A nanobody on the edge of a peptidase domain

The surface this nanobody covers is built mostly from strands, with loops around the rim. It offers an aromatic ring and several aliphatic side chains for packing, a lysine for ion pairing, and exposed backbone for hydrogen bonds. It belongs to a peptidase S24/S26A/S26B/S26C domain-containing protein from Ruthenibacterium lactatiformans.

Target sequence: MSEQKKWEDSFTRTMNLEMNSVTARADFLIPVDKSLEPFYSVDDIIMIQSQPDVFEGEQGMFLIDGKPFVKIRRKDHLESLQPHIPPVPLGPNVVCKGKVIGVVAPEWIESELKPLSTSGDEK

Starting nanobody: QVQLVQSGGGLVQAGGSLRLSCAASVRLSSLLFMGWYRQAPGKQRELVADINFRGRIDYADSGKGRFTISRDNAKNTVYLQMNRLKPEDTAVYYCHALELHNLENNAWGQGTQVTVSS

Structure prediction before any mutation:
Amino acid sequence: MSEQKKWEDSFTRTMNLEMNSVTARADFLIPVDKSLEPFYSVDDIIMIQSQPDVFEGEQGMFLIDGKPFVKIRRKDHLESLQPHIPPVPLGPNVVCKGKVIGVVAPEWIESELKPLSTSGDEK
Amino acid sequence: QVQLVQSGGGLVQAGGSLRLSCAASVRLSSLLFMGWYRQAPGKQRELVADINFRGRIDYADSGKGRFTISRDNAKNTVYLQMNRLKPEDTAVYYCHALELHNLENNAWGQGTQVTVSS
Repeated sequence: MSEQKKWEDSFTRTMNLEMNSVTARADFLIPVDKSLEPFYSVDDIIMIQSQPDVFEGEQGMFLIDGKPFVKIRRKDHLESLQPHIPPVPLGPNVVCKGKVIGVVAPEWIESELKPLSTSGDEK
Repeated sequence: QVQLVQSGGGLVQAGGSLRLSCAASVRLSSLLFMGWYRQAPGKQRELVADINFRGRIDYADSGKGRFTISRDNAKNTVYLQMNRLKPEDTAVYYCHALELHNLENNAWGQGTQVTVSS
């Protein structure tokens, strides 16, 4: 068994993930909402590697006016995963927080723990 | 809903310093990002600096080397120390927070004016 990577990040749940070449690169996780269907399923958990930008064609997590979105980077705009959603022009209100590096595979979830406090208490 | 209460700001001469404070109604460890944006008249609101839940700090280029973001977890407060201020730093500064696992809600502080006179 490889080392576990713990995610103590909310009051809703925490999970132990198998340590591998992908999970080792993830800096934080985000849940999928309906705006990312059908490309992702609602129960999917997306892994983000923190970095200041992504290349054209890559999916990233962006803050647009402070709100988080997963979008595809294009030359001068962000493209939605859903075709009916208008593109977002790049500008100072758009901040890249990282690259989408994958979805957590179910077999990587070694245990699901009770929700934990995020106050900095011992884990 | 996270509440953010700002303090600090005001008028300062170019080359001066100011420290902004923002107190959150929740523990900072429950926030995916917390930090500062600014908006000058006629411009879009832009990131200045933020801290993620694990302590990673990102600075925008405009204030890099002059601005320092920090936090006090016991007081649920984030600070922005702004040194060597320039007239182009004149803006309304907004505290911003995004909850770690409630991404549909983000919170903004009330804003504080920073004016840098030449």

All structures and binding changes described here are predictions of a computational model, not observations. Residues are numbered sequentially along each chain, without an antibody numbering scheme.

At the start, binder L32, F33 and F53 gather around target F28, while binder D50 and D58 pair with target K97. CDR3 lies across target I30, P31 and G66 to P68, and the framework meets target P92, N93 and V95. All mutations are in the binder, and each variant is built on and compared with the running best, initially this starting design.

The first variant is L28I/N52S/N106S. Binder L28 and N52 have no steady contact, while N106, in CDR3, rests against target K67. The variant is far less likely to bind, by the model, and has no reliable placement on the target. Serine may be too short to reach K67, though the other mutations could disturb their loops.

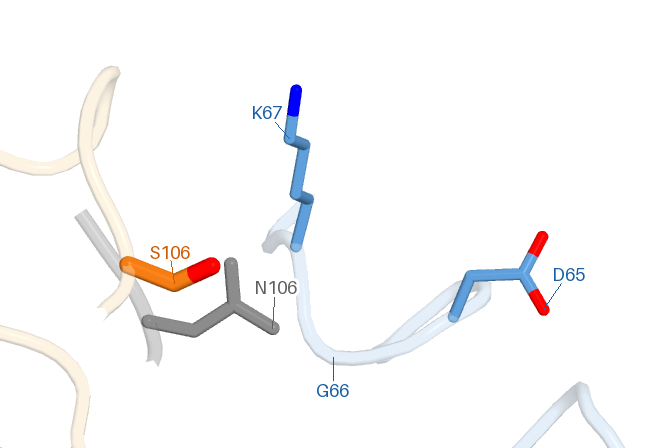
N106S near target D65, G66 and K67, with the old side chain gray, the new one orange and target residues blue. Here and below, any dashes link polar atoms that lie close in one sampled model; the discussion ignores those that don't recur across predictions.

F53N/H96L/L103V changes three contacting residues: F53 lies on target F28, H96 hydrogen-bonds to the backbone of target G66, and L103 covers target I30, P31 and P68. The set is predicted to destabilize the complex greatly, leaving no dependable structure. Losing an aromatic ring and a hydrogen-bonding side chain together is a plausible cause.

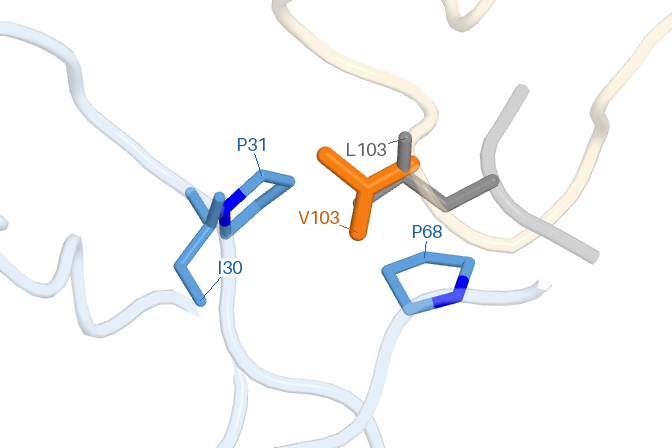
L103V beside target I30, P31 and P68.

In R54S/R56I/L98F, CDR2 gives up R54, which grazes target K6, W7 and D27, and R56, which touches target S50. L98, in CDR3, sits against target P68. By the model, binding becomes much less likely, and no clear arrangement emerges. Phenylalanine may crowd the leucine's site, or the arginines may be missed near acidic D27.

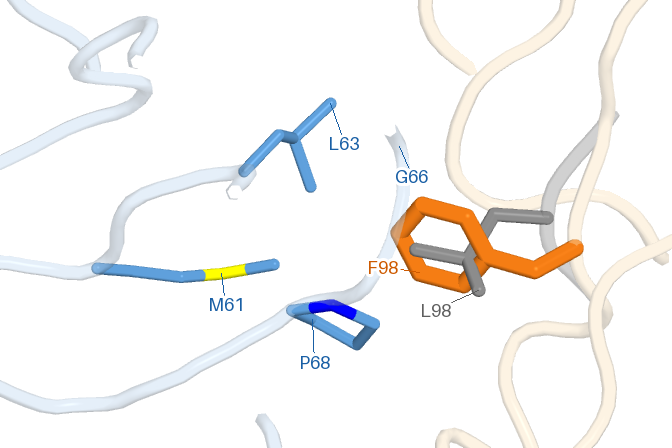
L98F among target M61, L63, G66 and P68.

D50E/H101K/N106Q alters one salt bridge to target K97 and the CDR3 contacts with target S10 and K67, respectively. A large destabilization is predicted, and the binder's position becomes uncertain. Glutamate keeps the charge but adds a methylene, which may misplace the carboxylate.

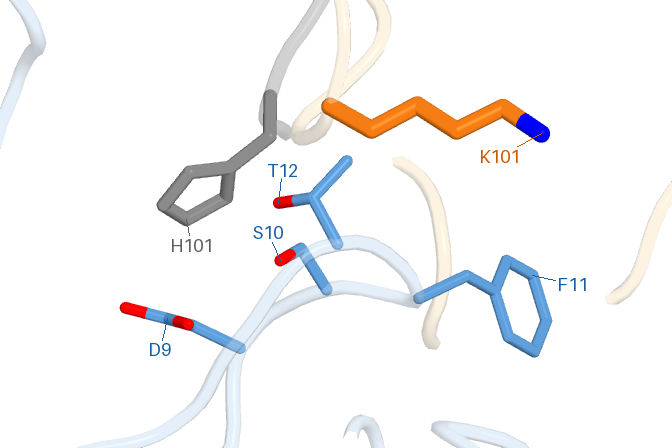
H101K near target D9, S10, F11 and T12, with the variant overlaid on the earlier pose.

F33E/F53Y/N106Y replaces both phenylalanines on target F28, of which F33 also leans on target K97, along with the asparagine at target K67. This variant is far less likely to bind, by the model, and yields no trustworthy pose. One suspect is E33, since a charge is costly to bury against an aromatic ring.

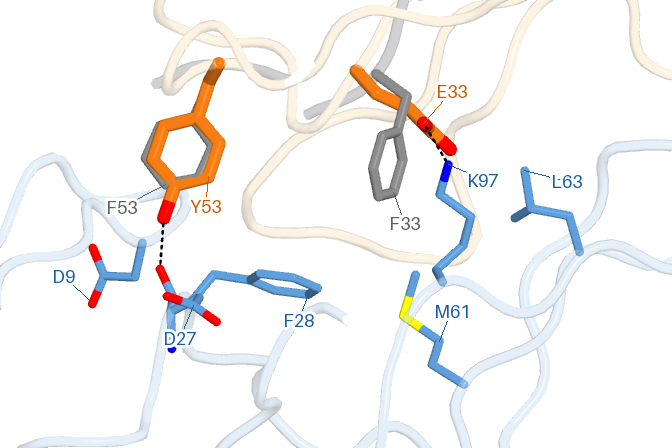
F53Y and F33E with target D27, F28, M61, L63 and K97.

S30R/R56Y/D58N takes in S30, which lacks a steady partner, R56 at target S50, and D58, the other acid paired with target K97. The mutations are predicted to destabilize the complex severely, and the binder finds no settled position. Asparagine has the shape of aspartate without its charge, so the lost salt bridge may contribute.

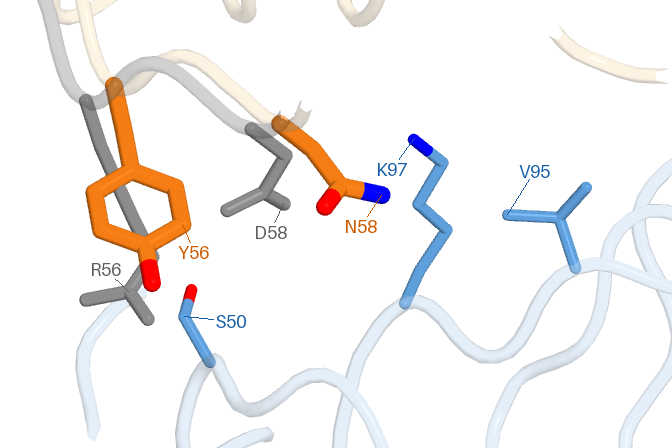
D58N and R56Y near target S50, V95 and K97.

L32G/F33E/D50Y changes the two CDR1 residues on target F28 and the D50 bridge to target K97. The model makes binding far less likely and cannot place the nanobody with confidence. Hydrophobic cover and an ion pair go at once, which probably strips the center of the interface.

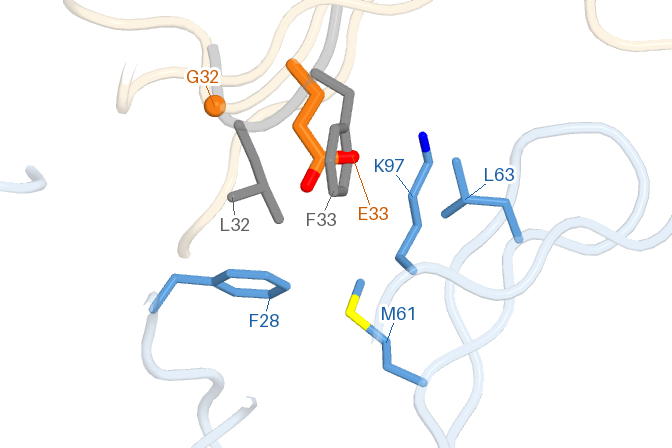
F33E and L32G near target F28, M61, L63 and K97, with the variant overlaid on the earlier pose.

L32M/R54Q/L103S involves the leucine on target F28, the arginine skimming target K6, W7 and D27, and the leucine over target I30, P31 and P68. Predicted stability is about unchanged, so the starting design remains the running best. M32 meets target M61, Q54 hydrogen-bonds to the backbone of target D27, and S103 keeps only P68. Binder F33 leaves F28, while binder N106 bonds to the backbone of target D65. The new hydrogen bonds may offset the lost packing.

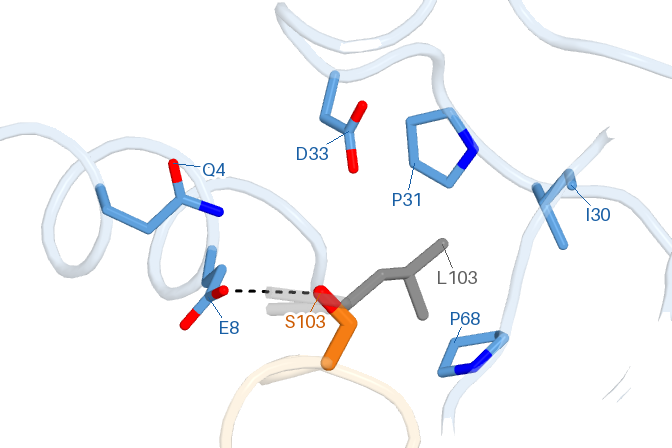
L103S with target I30, P31, D33 and P68.

L32N/R54L/L103Y revisits those positions, with the same original contacts. It is less likely to bind, by the model. N32 only brushes target S10, L54 only brushes target E8 and D27, and Y103 retains target I30 and P68. Binder F33 again leaves target F28, this time with no new hydrogen bond to compensate, which may explain the decline.

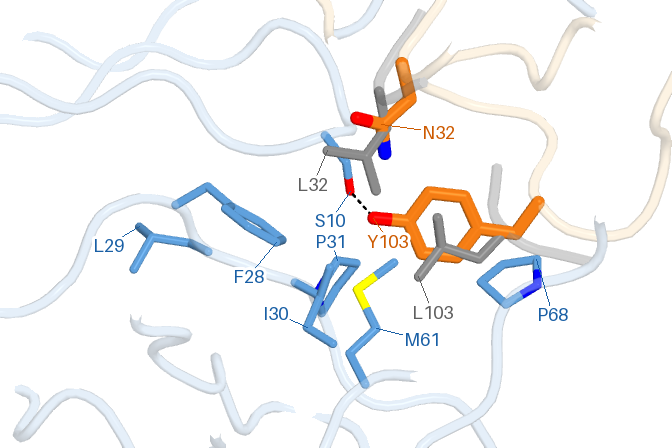
L103Y and L32N with target S10, F28, I30, P31 and P68.

S29R/R56L/L98Y changes a CDR1 serine with no steady contact, the arginine at target S50 and the leucine at target P68. It is predicted to be strongly destabilizing, with no reliable complex. As in the earlier variant carrying L98F, an aromatic ring at 98 coincides with loss of R56, so their effects cannot be separated.

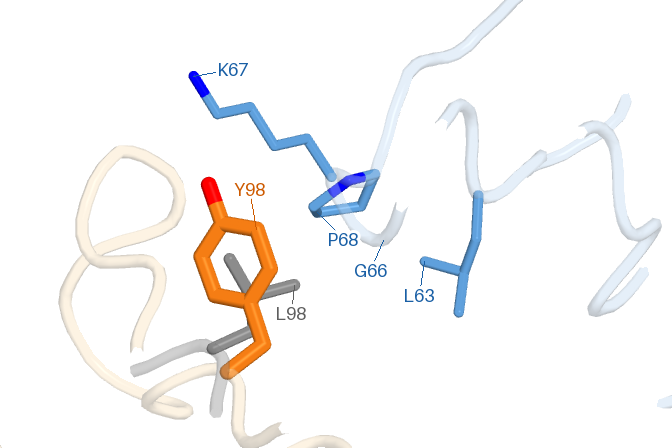
L98Y beside target L63, G66, K67 and P68.

In R27L/D50E/L98R, binder R27 has no regular partner, D50 pairs with target K97, and L98 touches target P68. The variant is less likely to bind, by the model. The nanobody adopts a different pose, in which none of the new residues holds a steady contact. A longer acid and a charge at a hydrophobic site may together disfavor the original fit.

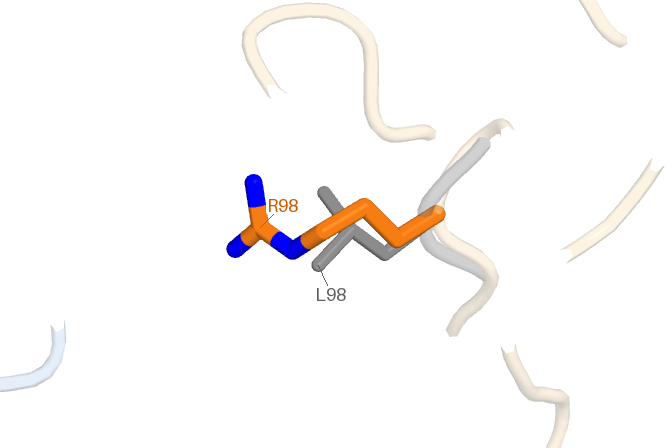
L98R with the old binder overlaid on the new pose, where no target residue is near enough to be drawn.

S30R/L32I/H101F alters the noncontacting S30, L32 on target F28, and H101 on target S10. Here the prediction is a sharp loss of stability and no well-defined pose. The cause is unclear, although isoleucine, which branches close to the backbone, need not fit where leucine does.

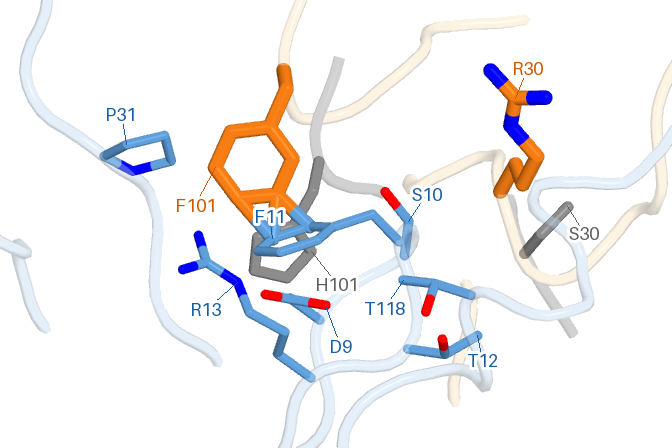
H101F and S30R near target D9, S10, F11, T12 and R13.

S29N/F33W/R54Y changes the noncontacting S29, F33 against target F28 and K97, and R54 with its glancing contacts around target D27. Binding is much less likely, by the model, and the placement is unresolved. Tryptophan preserves aromatic character but may be too large for the site.

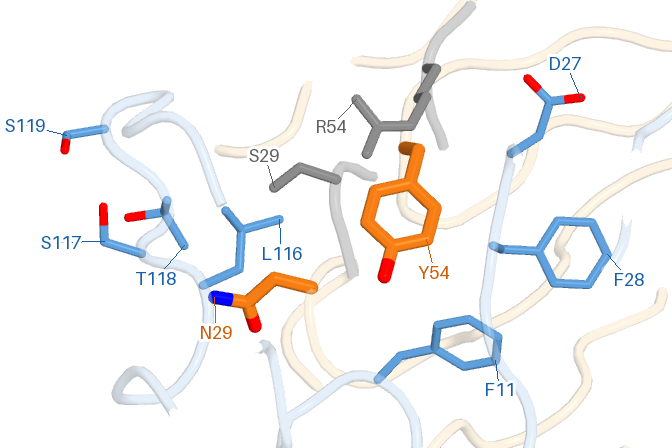
R54Y and S29N near target F11, D27, F28 and L116.

R27T/F33H/D58Y combines a position lacking steady contact with two that meet target K97, F33 by packing and D58 by charge. The combination is predicted to destabilize the complex markedly, and no credible pose results. Histidine is probably too polar a substitute beside target F28, and tyrosine cannot form the salt bridge.

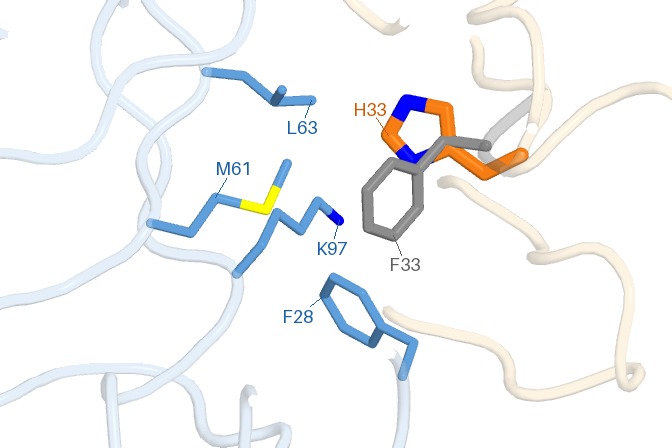
F33H near target F28, M61, L63 and K97, with the variant overlaid on the earlier pose.

S30D/F53Y/L100Y changes the noncontacting S30, F53 on target F28, and the CDR3 leucine that lies against target D9. This variant is more likely to bind, by the model, and becomes the running best. The pose shifts, D30 makes no steady contact, and Y53 stays on F28. Y100 now packs against target L29 and hydrogen-bonds to its backbone. Tyrosine's pairing of a ring with a hydroxyl plausibly accounts for the gain, though it is not tested alone. F53Y by itself also seems an unlikely explanation for the earlier decline with F33E/F53Y/N106Y.

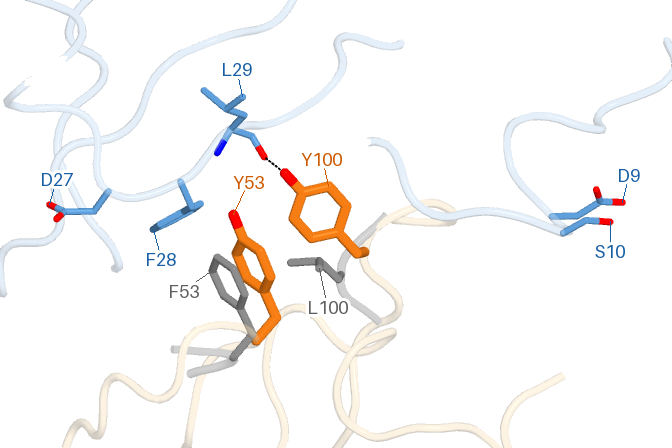
F53Y and L100Y with target D9, S10, D27, F28 and L29.

On this new background, D50Q/R56Q/L98I replaces the residues contacting target K97, S50 and P68, respectively. It is predicted to destabilize the complex heavily, leaves no reliable pose and is discarded. Neutral glutamine cannot sustain the ion pair with K97, a likely part of the cost.

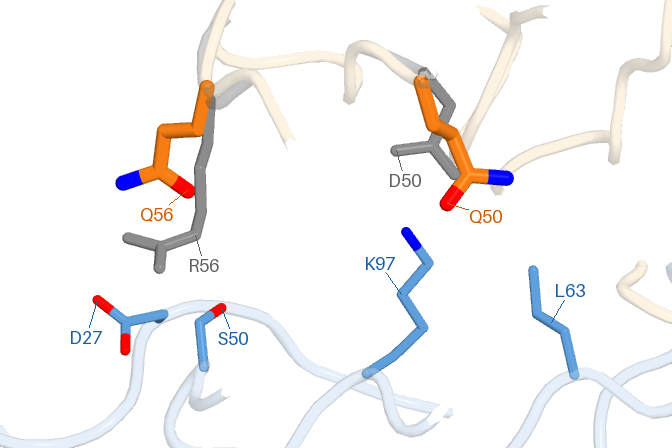
R56Q and D50Q near target D27, S50, L63 and K97, with the variant overlaid on the earlier pose.

I57P/E99D/N105D changes one CDR2 and two CDR3 residues, none in steady contact with the target. It is predicted to stabilize the complex and is carried forward. The new residues make no steady contacts either, but the pose shifts. Binder Y100 gains target F11, and binder N106 hydrogen-bonds to the backbone of target G66. Binder F33, R56 and L103 lose their contacts with target L63, S50 and P68, respectively. The effect is presumably indirect, perhaps through proline stiffening CDR2 or the aspartates reshaping CDR3.

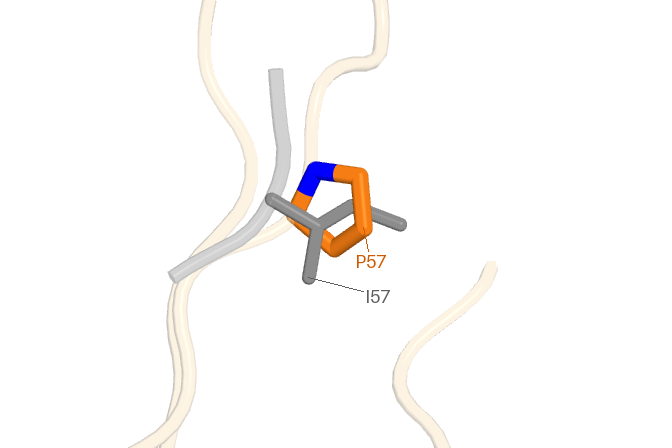
I57P with the old binder overlaid on the new pose, where no target residue is near enough to be drawn.

The best design overall therefore carries S30D/F53Y/L100Y and I57P/E99D/N105D. It is far more likely to bind than the start, by the model, and its interface is predicted with confidence.

Final nanobody: QVQLVQSGGGLVQAGGSLRLSCAASVRLSDLLFMGWYRQAPGKQRELVADINYRGRPDYADSGKGRFTISRDNAKNTVYLQMNRLKPEDTAVYYCHALDYHNLEDNAWGQGTQVTVSS

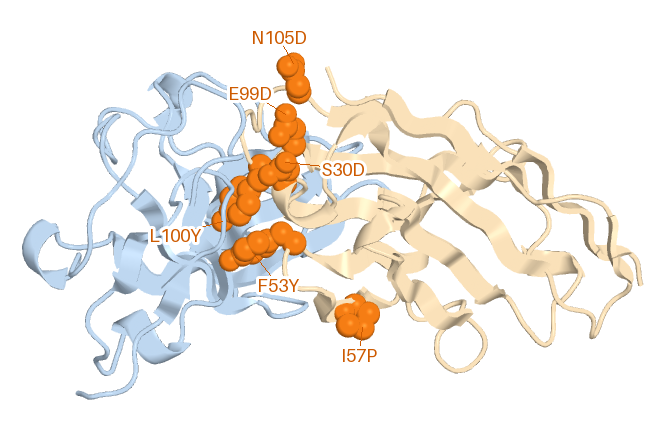
The final complex, with the target pale blue, the binder pale orange and side chains that differ from the start as orange spheres.

The predictions favor a binder that surrounds target F28 with hydrophobic and aromatic side chains, here L32, F33 and Y53, and meets target K97 with two aspartates, D50 and D58. Binder R56 ends in a salt bridge with target D27. In CDR3, they favor leucine at 98 against target P68, polar H96 and N106 bonding to the backbone of target G66, and tyrosine at 100 reaching target F11 and the L29 backbone. Binder L103 covers target I30 and P31, although positions 32, 54 and 103 tolerate some change. Framework Q44, E46 and L47 hold the edge at target N93, P92 and V95. Binder E104 sits near target D33, a possible repulsion that remains untested.

The predictions disfavor replacing binder F33, D50, R56, D58 or L98, since every variant that does so is less likely to bind, even with similar side chains. Because the mutations come in groups, that warning is a pattern rather than proof for any single position. What the model favors is an intact aromatic and ionic center, with adjustments in the loops around it.